User: The target is an SmpA/OmlA domain-containing lipoprotein from Alphaproteobacteria: MTAIRHRRPMFAALALAASLALAGCLHEDSKAEIVKKAEQATTKAELRAALGEPKTLNKVGPLEEWVYEASDGVVRFPILGDRVGPVVTGEKTKN

The starting binder is an antibody Fv: VH: EVQLVESGGGLVQPGGSLRLSCAASGFTSSIYIANWVRQAPGKGLEWVGQIINLNRGATTHYAESVKGRFTISRDDSKNSLYLQMNSLKTEDTAVYYCARALVDSGLDVYWGQGTTVTVSS VL: DIVMTQTPLSLSVTPGQPASISCKSSQSVVDLDGDTLLNWVLQKPGQSPQRLIYEASNRDSGVPDRFSGSGSGTDFTLKISRVEAEDVGVYYCMQELITRTFGQGTKLEIK

The two are predicted to dock like this:
Amino acid sequence: MTAIRHRRPMFAALALAASLALAGCLHEDSKAEIVKKAEQATTKAELRAALGEPKTLNKVGPLEEWVYEASDGVVRFPILGDRVGPVVTGEKTKN
Amino acid sequence: EVQLVESGGGLVQPGGSLRLSCAASGFTSSIYIANWVRQAPGKGLEWVGQIINLNRGATTHYAESVKGRFTISRDDSKNSLYLQMNSLKTEDTAVYYCARALVDSGLDVYWGQGTTVTVSS
Amino acid sequence: DIVMTQTPLSLSVTPGQPASISCKSSQSVVDLDGDTLLNWVLQKPGQSPQRLIYEASNRDSGVPDRFSGSGSGTDFTLKISRVEAEDVGVYYCMQELITRTFGQGTKLEIK
Repeated sequence: MTAIRHRRPMFAALALAASLALAGCLHEDSKAEIVKKAEQATTKAELRAALGEPKTLNKVGPLEEWVYEASDGVVRFPILGDRVGPVVTGEKTKN
Repeated sequence: EVQLVESGGGLVQPGGSLRLSCAASGFTSSIYIANWVRQAPGKGLEWVGQIINLNRGATTHYAESVKGRFTISRDDSKNSLYLQMNSLKTEDTAVYYCARALVDSGLDVYWGQGTTVTVSS
Repeated sequence: DIVMTQTPLSLSVTPGQPASISCKSSQSVVDLDGDTLLNWVLQKPGQSPQRLIYEASNRDSGVPDRFSGSGSGTDFTLKISRVEAEDVGVYYCMQELITRTFGQGTKLEIK
């Protein structure tokens, strides 16, 4: 098994990252809430504006996946170039 | 374990058609990029085409040498990808590999063992 | 189409010695996010291809640290600091900006 490349959004300002982490602990959106917040987003910029930085950003070639953690699972957004594709929901951890 | 198995290769006359299959097991993600790559006898790797699957939509791209003759498709119920090859030419003779990259954090690029297509009169 | 040109096309290396393979693209392989979409792929004799390096410089899991990739823009290099017998095969650079193209391949042999 080769190593999995993870693109982590580590460079939000340290203060901003700490603030978002605390907000996440106090209220963590459900999958349904995340999907609703993002329903009008069609670009990366719109998705980032609606949801903030993803917990995990994965990329292979032109295909990306932005992963957001929810109270009841995960919400994954496929992205091709700048275009946000159909959302996928699932469980929080895999292996 | 993660596996890709190509099948459907064989001997065919010029102008004929053949359908290659790539069956996947151990993959659970519906978001991926998959490629067909071929290697003519004694030659290097040549990209044939790709499908980028976005769960409820897909886009395909093809090398100029096969555009209009080859079509990539999928059957989600069988976790399979296909390469429909029409109007085959002798220069299409090669081992055809299926390669899949899953974009999620648990999987890397995987290759099948290849299936051989021979186009000769 | 983005053309990938490798040099040399063949290498014969004494075990323990370094090897270096160059790859040049006909145009930039950097995407809108600034990521360099350049891979190195090895096909060992009788085997299917396997990826070694992605995004110019990141080793895949299980790839020994004697392999390193570098470069940006249009000029890329794969280096093997000390060649071992198991490193024989054909090395390809491959861009994946939107579609994919491979270089011609560099055959590595042990002298």

Where does it sit?

Advisor: The heavy chain covers a hydrophobic patch on the target's strands, formed by Val60, Leu63, Pro78, Leu80 and Val88. The light chain rests on the loop at Gly61 and pairs aspartates with Lys59 and Lys44. Binder residues carry H: or L:, target residues have no prefix, and numbering runs sequentially along each chain. All structures and outcomes here come from computational prediction of the interface, not from measurement.

Each variant is compared with the template, the best design so far.

User: What happens with H: asparagine 55 to leucine and H: glycine 106 to tryptophan?

Advisor: This variant is predicted to bind worse. H:Asn55 in CDR-H2 lies against Val88, while H:Gly106 in CDR-H3 has no stable contact. The variant cannot be placed reliably, so its contacts are unknown. Tryptophan may crowd the loop, but either mutation could be responsible.

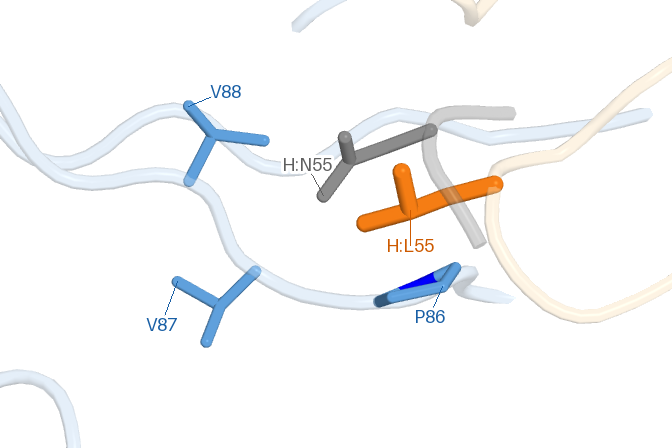
H: asparagine 55 to leucine, with the old side chain gray, the new one orange, and target Pro86, Val87 and Val88 blue. Dashes in these pictures mark polar contacts in a single prediction; a bond that most other predictions lack is treated as absent in the text.

User: And H: aspartate 108 to arginine with L: glutamate 96 to glutamine?

Advisor: The pair is predicted to be tolerated, with no gain, so the template stays. Neither residue at H:108 engages the target, and L:Gln96 in CDR-L3 meets Gly61 as the glutamate does. The binder shifts, bringing H:Leu107 onto Asn58, Leu63 and Glu64 while CDR-H2 loses contacts with Pro86 and Val88, perhaps an even trade.

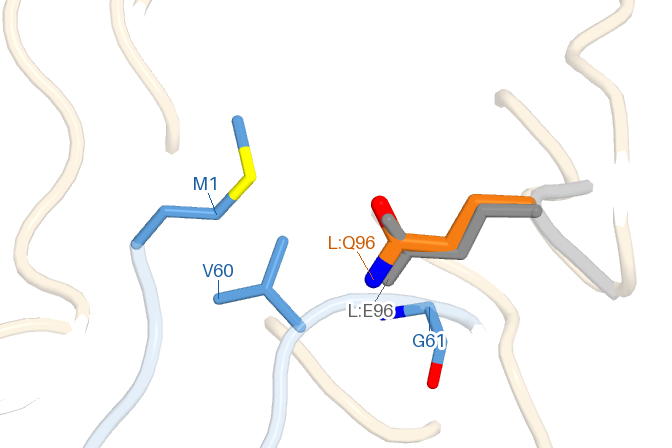
L: glutamate 96 to glutamine, with target Val60 and Gly61.

User: What about L: aspartate 33 to isoleucine?

Advisor: It comes out about level in the prediction and is not kept. L:Asp33 in CDR-L1 forms salt bridges with Lys44 and Lys59 but lies near the negative Glu64. Isoleucine only grazes Lys44, and the binder repositions. Relief from repulsion may offset the lost bridges.

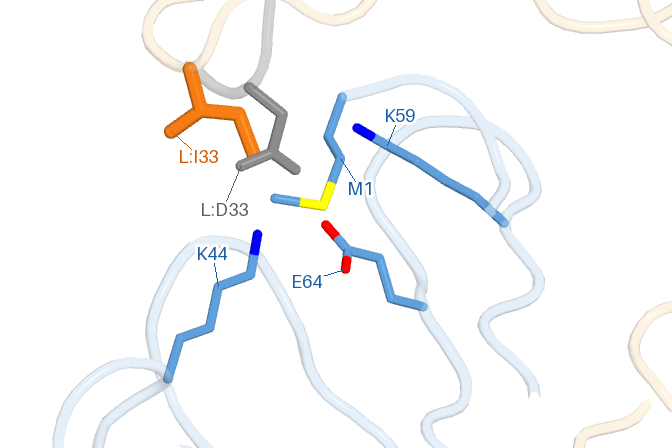
L: aspartate 33 to isoleucine, with target Lys44, Lys59 and Glu64.

User: How do H: alanine 58 to glycine and H: leucine 107 to proline fare?

Advisor: They are predicted to weaken binding. Neither original residue holds a steady contact, and the variant's placement is too uncertain to interpret. Glycine loosens a backbone and proline restricts it, so altered loop shapes are a possible cause.

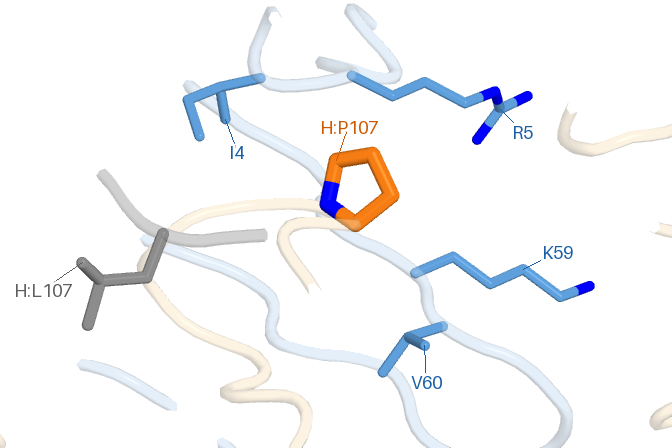
H: leucine 107 to proline, overlaid on the template's pose, with target Lys59 and Val60.

User: What of H: alanine 101 to tyrosine with L: serine 61 to glutamine?

Advisor: This variant comes out behind in the prediction. H:Ala101 in CDR-H3 sits against Val60, whereas L:Ser61 has no regular partner. No dependable bound arrangement emerges. A tyrosine ring may not fit where a methyl group does, though its effect is not isolated.

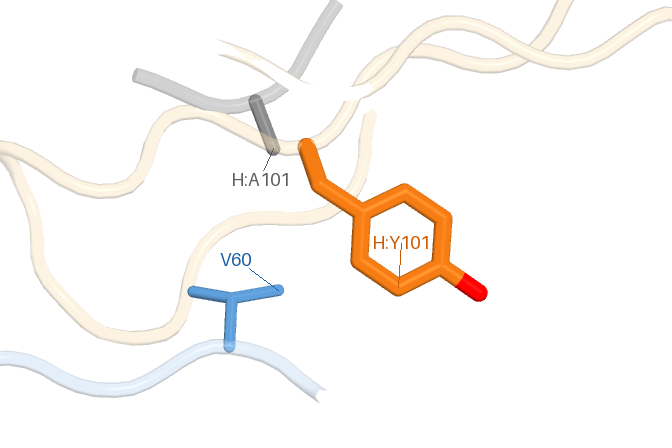
H: alanine 101 to tyrosine, with target Val60.

User: And H: leucine 107 to glutamine with L: glutamate 55 to glutamine?

Advisor: The variant is predicted to bind far better and becomes the template. Where leucine has no lasting contact, H:Gln107 hydrogen-bonds to the backbone of Lys59. L:Gln55 in CDR-L2 newly brushes the same lysine. Elsewhere, H:Leu54 gains Pro86, L:Leu32 gains Asp82 and L:Leu37 gains Pro62. The amide plausibly anchors CDR-H3 to the target strand, but the credit belongs to the pair.

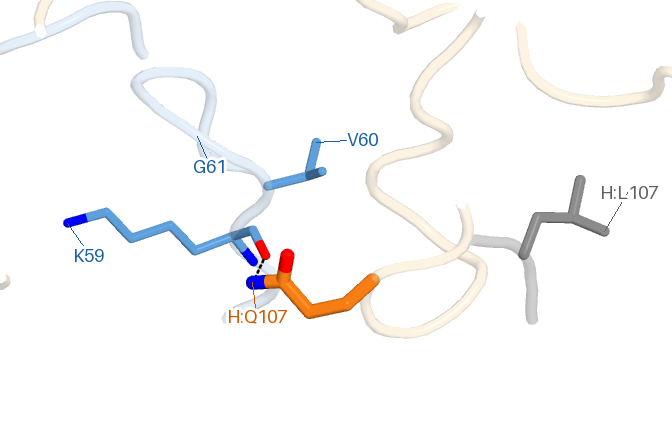
H: leucine 107 to glutamine, with the old binder overlaid on the new pose beside target Lys59, Val60 and Gly61.

User: What do H: leucine 54 to valine and H: valine 103 to isoleucine do?

Advisor: Together they are predicted to be damaging. The shorter H:Val54 keeps Pro78 but loses Pro86. H:Ile103 retains Asn58, Lys59, Val60 and Glu65 but loses Leu63 and Glu64. Both remain hydrophobic, which suggests that shape matters at one or both sites.

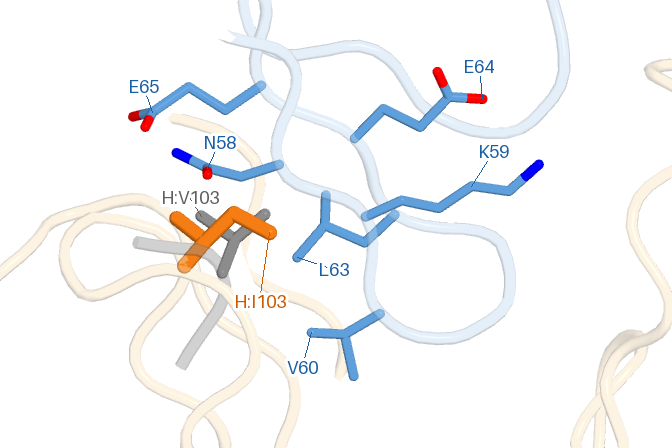
H: valine 103 to isoleucine, with target Asn58, Val60, Leu63 and Glu65.

User: What about H: glutamine 107 to proline with L: leucine 37 to aspartate?

Advisor: This variant is predicted to bind far worse. Proline gives up the hydrogen bond to Lys59, aspartate gives up the leucine's packing against Gly61 and Pro62, and the binder moves. That nonpolar target loop probably offers a charge little in return for shedding water, though the two losses cannot be separated.

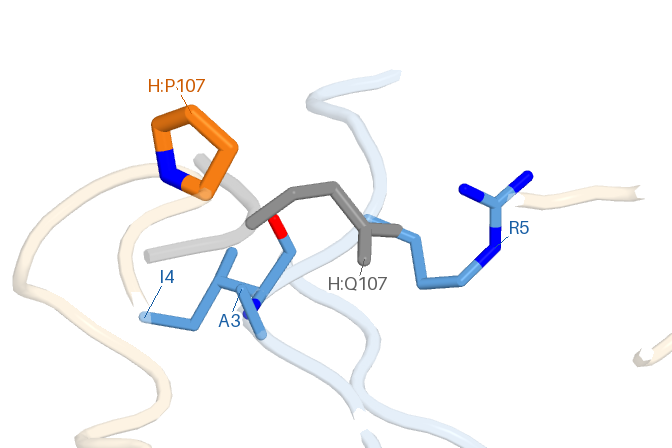
H: glutamine 107 to proline, with the old binder overlaid on the new pose beside target Ala3, Ile4 and Arg5.

User: And H: asparagine 55 to aspartate with H: glycine 57 to glutamate?

Advisor: These are predicted to strengthen binding, and both enter the template. H:Asp55 preserves the contact with Val88. Unlike glycine, H:Glu57 reaches the target, forming a salt bridge with Arg83 and lying against Pro86. That charge pairing may outweigh the contacts lost between H:Leu54 and Pro86 and between L:Leu37 and Pro62.

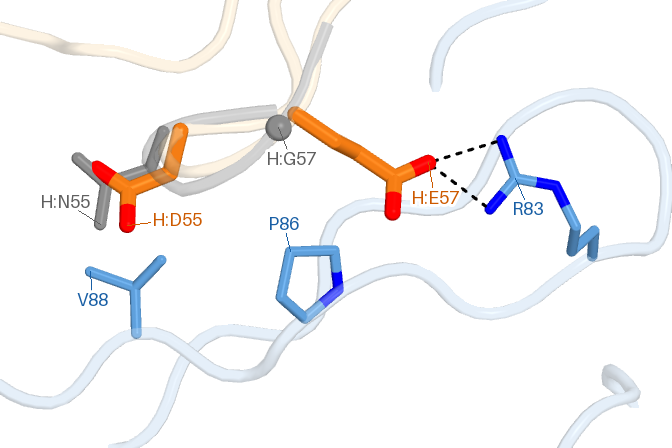
H: glycine 57 to glutamate and H: asparagine 55 to aspartate, with target Arg83, Pro86 and Val88.

User: How about L: glutamate 96 to serine and L: isoleucine 98 to leucine?

Advisor: Predicted binding is about the same, so the template stands. Serine trades packing on Gly61 for faint contact with Gly61 and Pro62, while leucine settles onto Pro62, which isoleucine only skims. These small CDR-L3 changes may cancel.

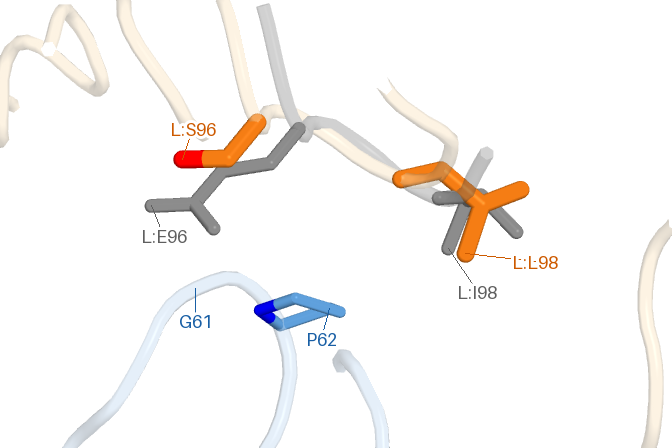
L: glutamate 96 to serine and L: isoleucine 98 to leucine, with target Gly61 and Pro62.

User: What follows from H: tyrosine 32 to isoleucine and H: aspartate 104 to asparagine?

Advisor: The pair comes out behind in the prediction. Before and after, H:32 in CDR-H1 just reaches Leu63, and H:104 lightly meets Asn58 and Glu65. The contacts do not explain the decline.

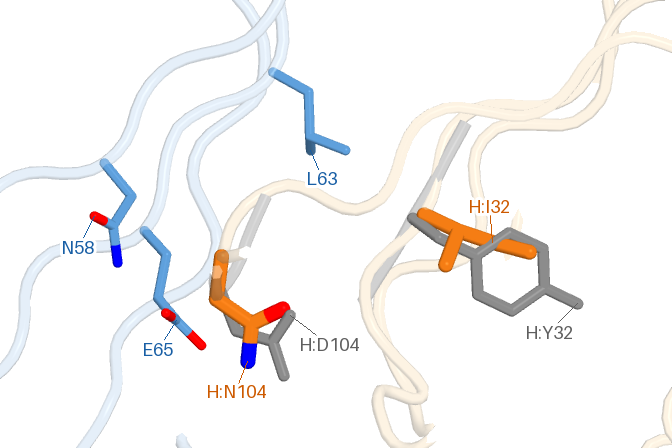
H: aspartate 104 to asparagine and H: tyrosine 32 to isoleucine, with target Asn58, Leu63 and Glu65.

User: And L: glutamate 96 to threonine with L: leucine 97 to isoleucine?

Advisor: They are predicted to be tolerated, without displacing the template. Threonine loosens the contact with Gly61 and grazes Pro62, while L:97 stays at the fringe of Pro62. Glutamate's charge appears dispensable here.

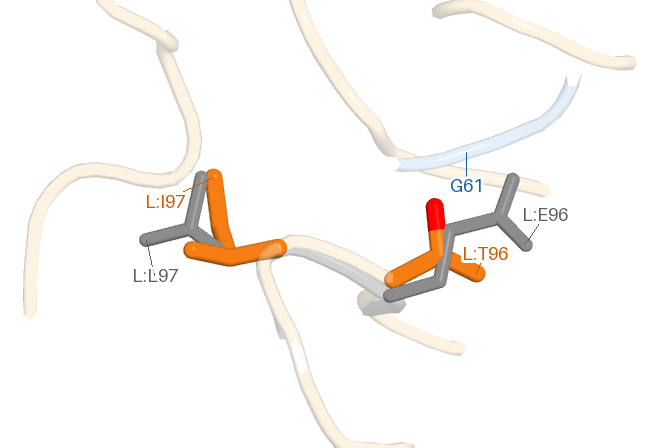
L: glutamate 96 to threonine and L: leucine 97 to isoleucine, with target Gly61.

User: What does H: leucine 102 to aspartate do?

Advisor: It is predicted to be advantageous and joins the template. Leucine has no consistent contact, and aspartate only brushes Val60, while H:Asp104 comes near the like-charged Glu65. These contacts do not account for the gain, although an effect on CDR-H3 shape is conceivable.

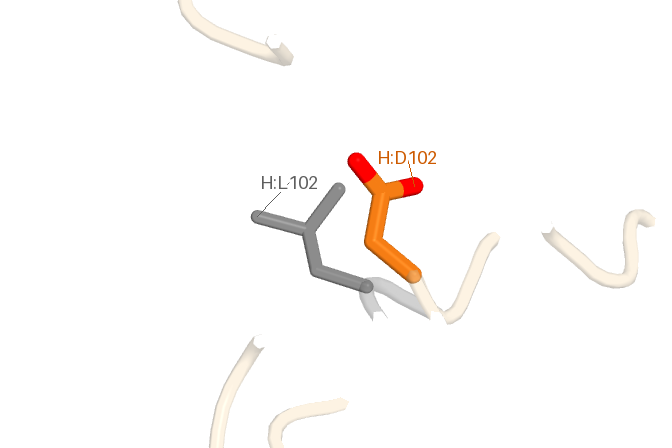
H: leucine 102 to aspartate, with no target residue close enough to draw.

User: What about H: valine 103 to glutamine and H: glutamine 107 to tyrosine?

Advisor: The combination is predicted to weaken binding. H:Gln103 leaves the valine's seat among Asn58, Val60, Leu63, Glu64 and Glu65 to hydrogen-bond with Arg76. H:Tyr107 covers part of that seat and bonds to Glu65, but the link to the Lys59 backbone disappears. The new bonds seem poor substitutes for the old arrangement.

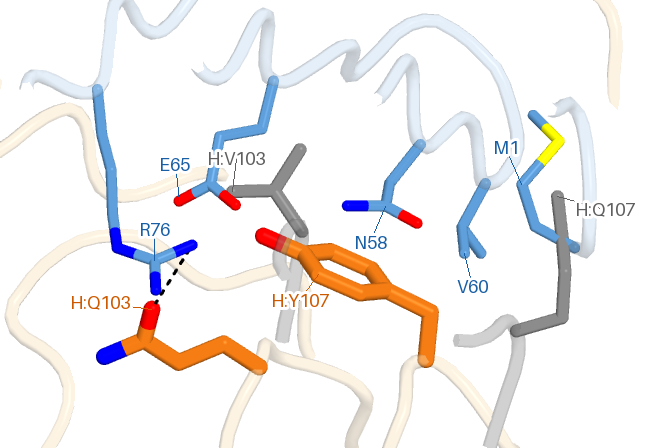
H: valine 103 to glutamine and H: glutamine 107 to tyrosine, with the old binder overlaid on the new pose beside target Asn58, Val60, Glu65 and Arg76.

User: And H: leucine 54 to tyrosine?

Advisor: It comes out roughly even in the prediction and is not adopted. The ring keeps Pro78 and adds Pro86, and H:Ser30 gains a hydrogen bond to Arg76. However, H:Arg56 loses Pro86 and H:Glu57 loses its bridge to Arg83, which may balance the gains.

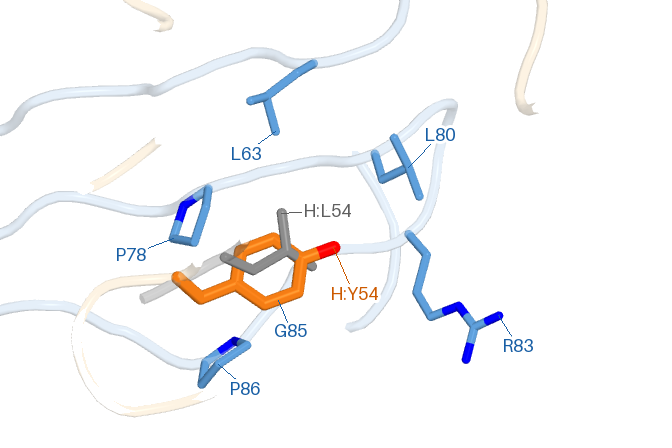
H: leucine 54 to tyrosine, with target Pro78, Leu80, Arg83 and Pro86.

User: Which design is best overall?

Advisor: The template carrying H:Asp55, H:Glu57, H:Asp102, H:Gln107 and L:Gln55 is predicted to bind far better than the start, with a confidently modelled interface: VH: EVQLVESGGGLVQPGGSLRLSCAASGFTSSIYIANWVRQAPGKGLEWVGQIINLDREATTHYAESVKGRFTISRDDSKNSLYLQMNSLKTEDTAVYYCARADVDSGQDVYWGQGTTVTVSS VL: DIVMTQTPLSLSVTPGQPASISCKSSQSVVDLDGDTLLNWVLQKPGQSPQRLIYQASNRDSGVPDRFSGSGSGTDFTLKISRVEAEDVGVYYCMQELITRTFGQGTKLEIK

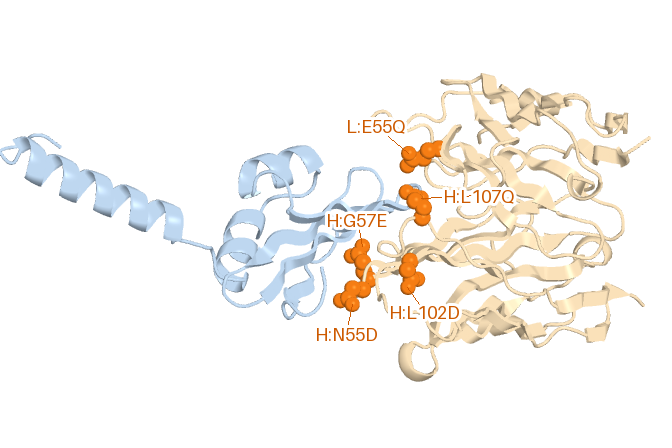
The final complex, with the target pale blue, the binder pale orange and side chains that differ from the start as orange spheres.

User: What does this target want from a binder?

Advisor: The predictions favor a hydrophobic core: small H:Ala101 and H:Val103 on Val60, with H:Ile31, H:Ile33, H:Ile52 and H:Leu54 across Leu63, Pro78 and Leu80, and L:Leu37 on Gly61 and Pro62. Around it they favor matched polar groups, namely glutamine at H:107 for the Lys59 backbone and glutamate at H:57 for Arg83, each introduced alongside another mutation. Aspartate at H:102 helps on its own. CDR-L1 aspartates meet Lys59, although L:Asp33 is replaceable, and L:96 accepts several polar side chains.

With the caution that paired mutations share the blame, the predictions argue against enlarging H:101, H:103 or H:106, putting proline or tyrosine at H:107, and placing an acid at L:37.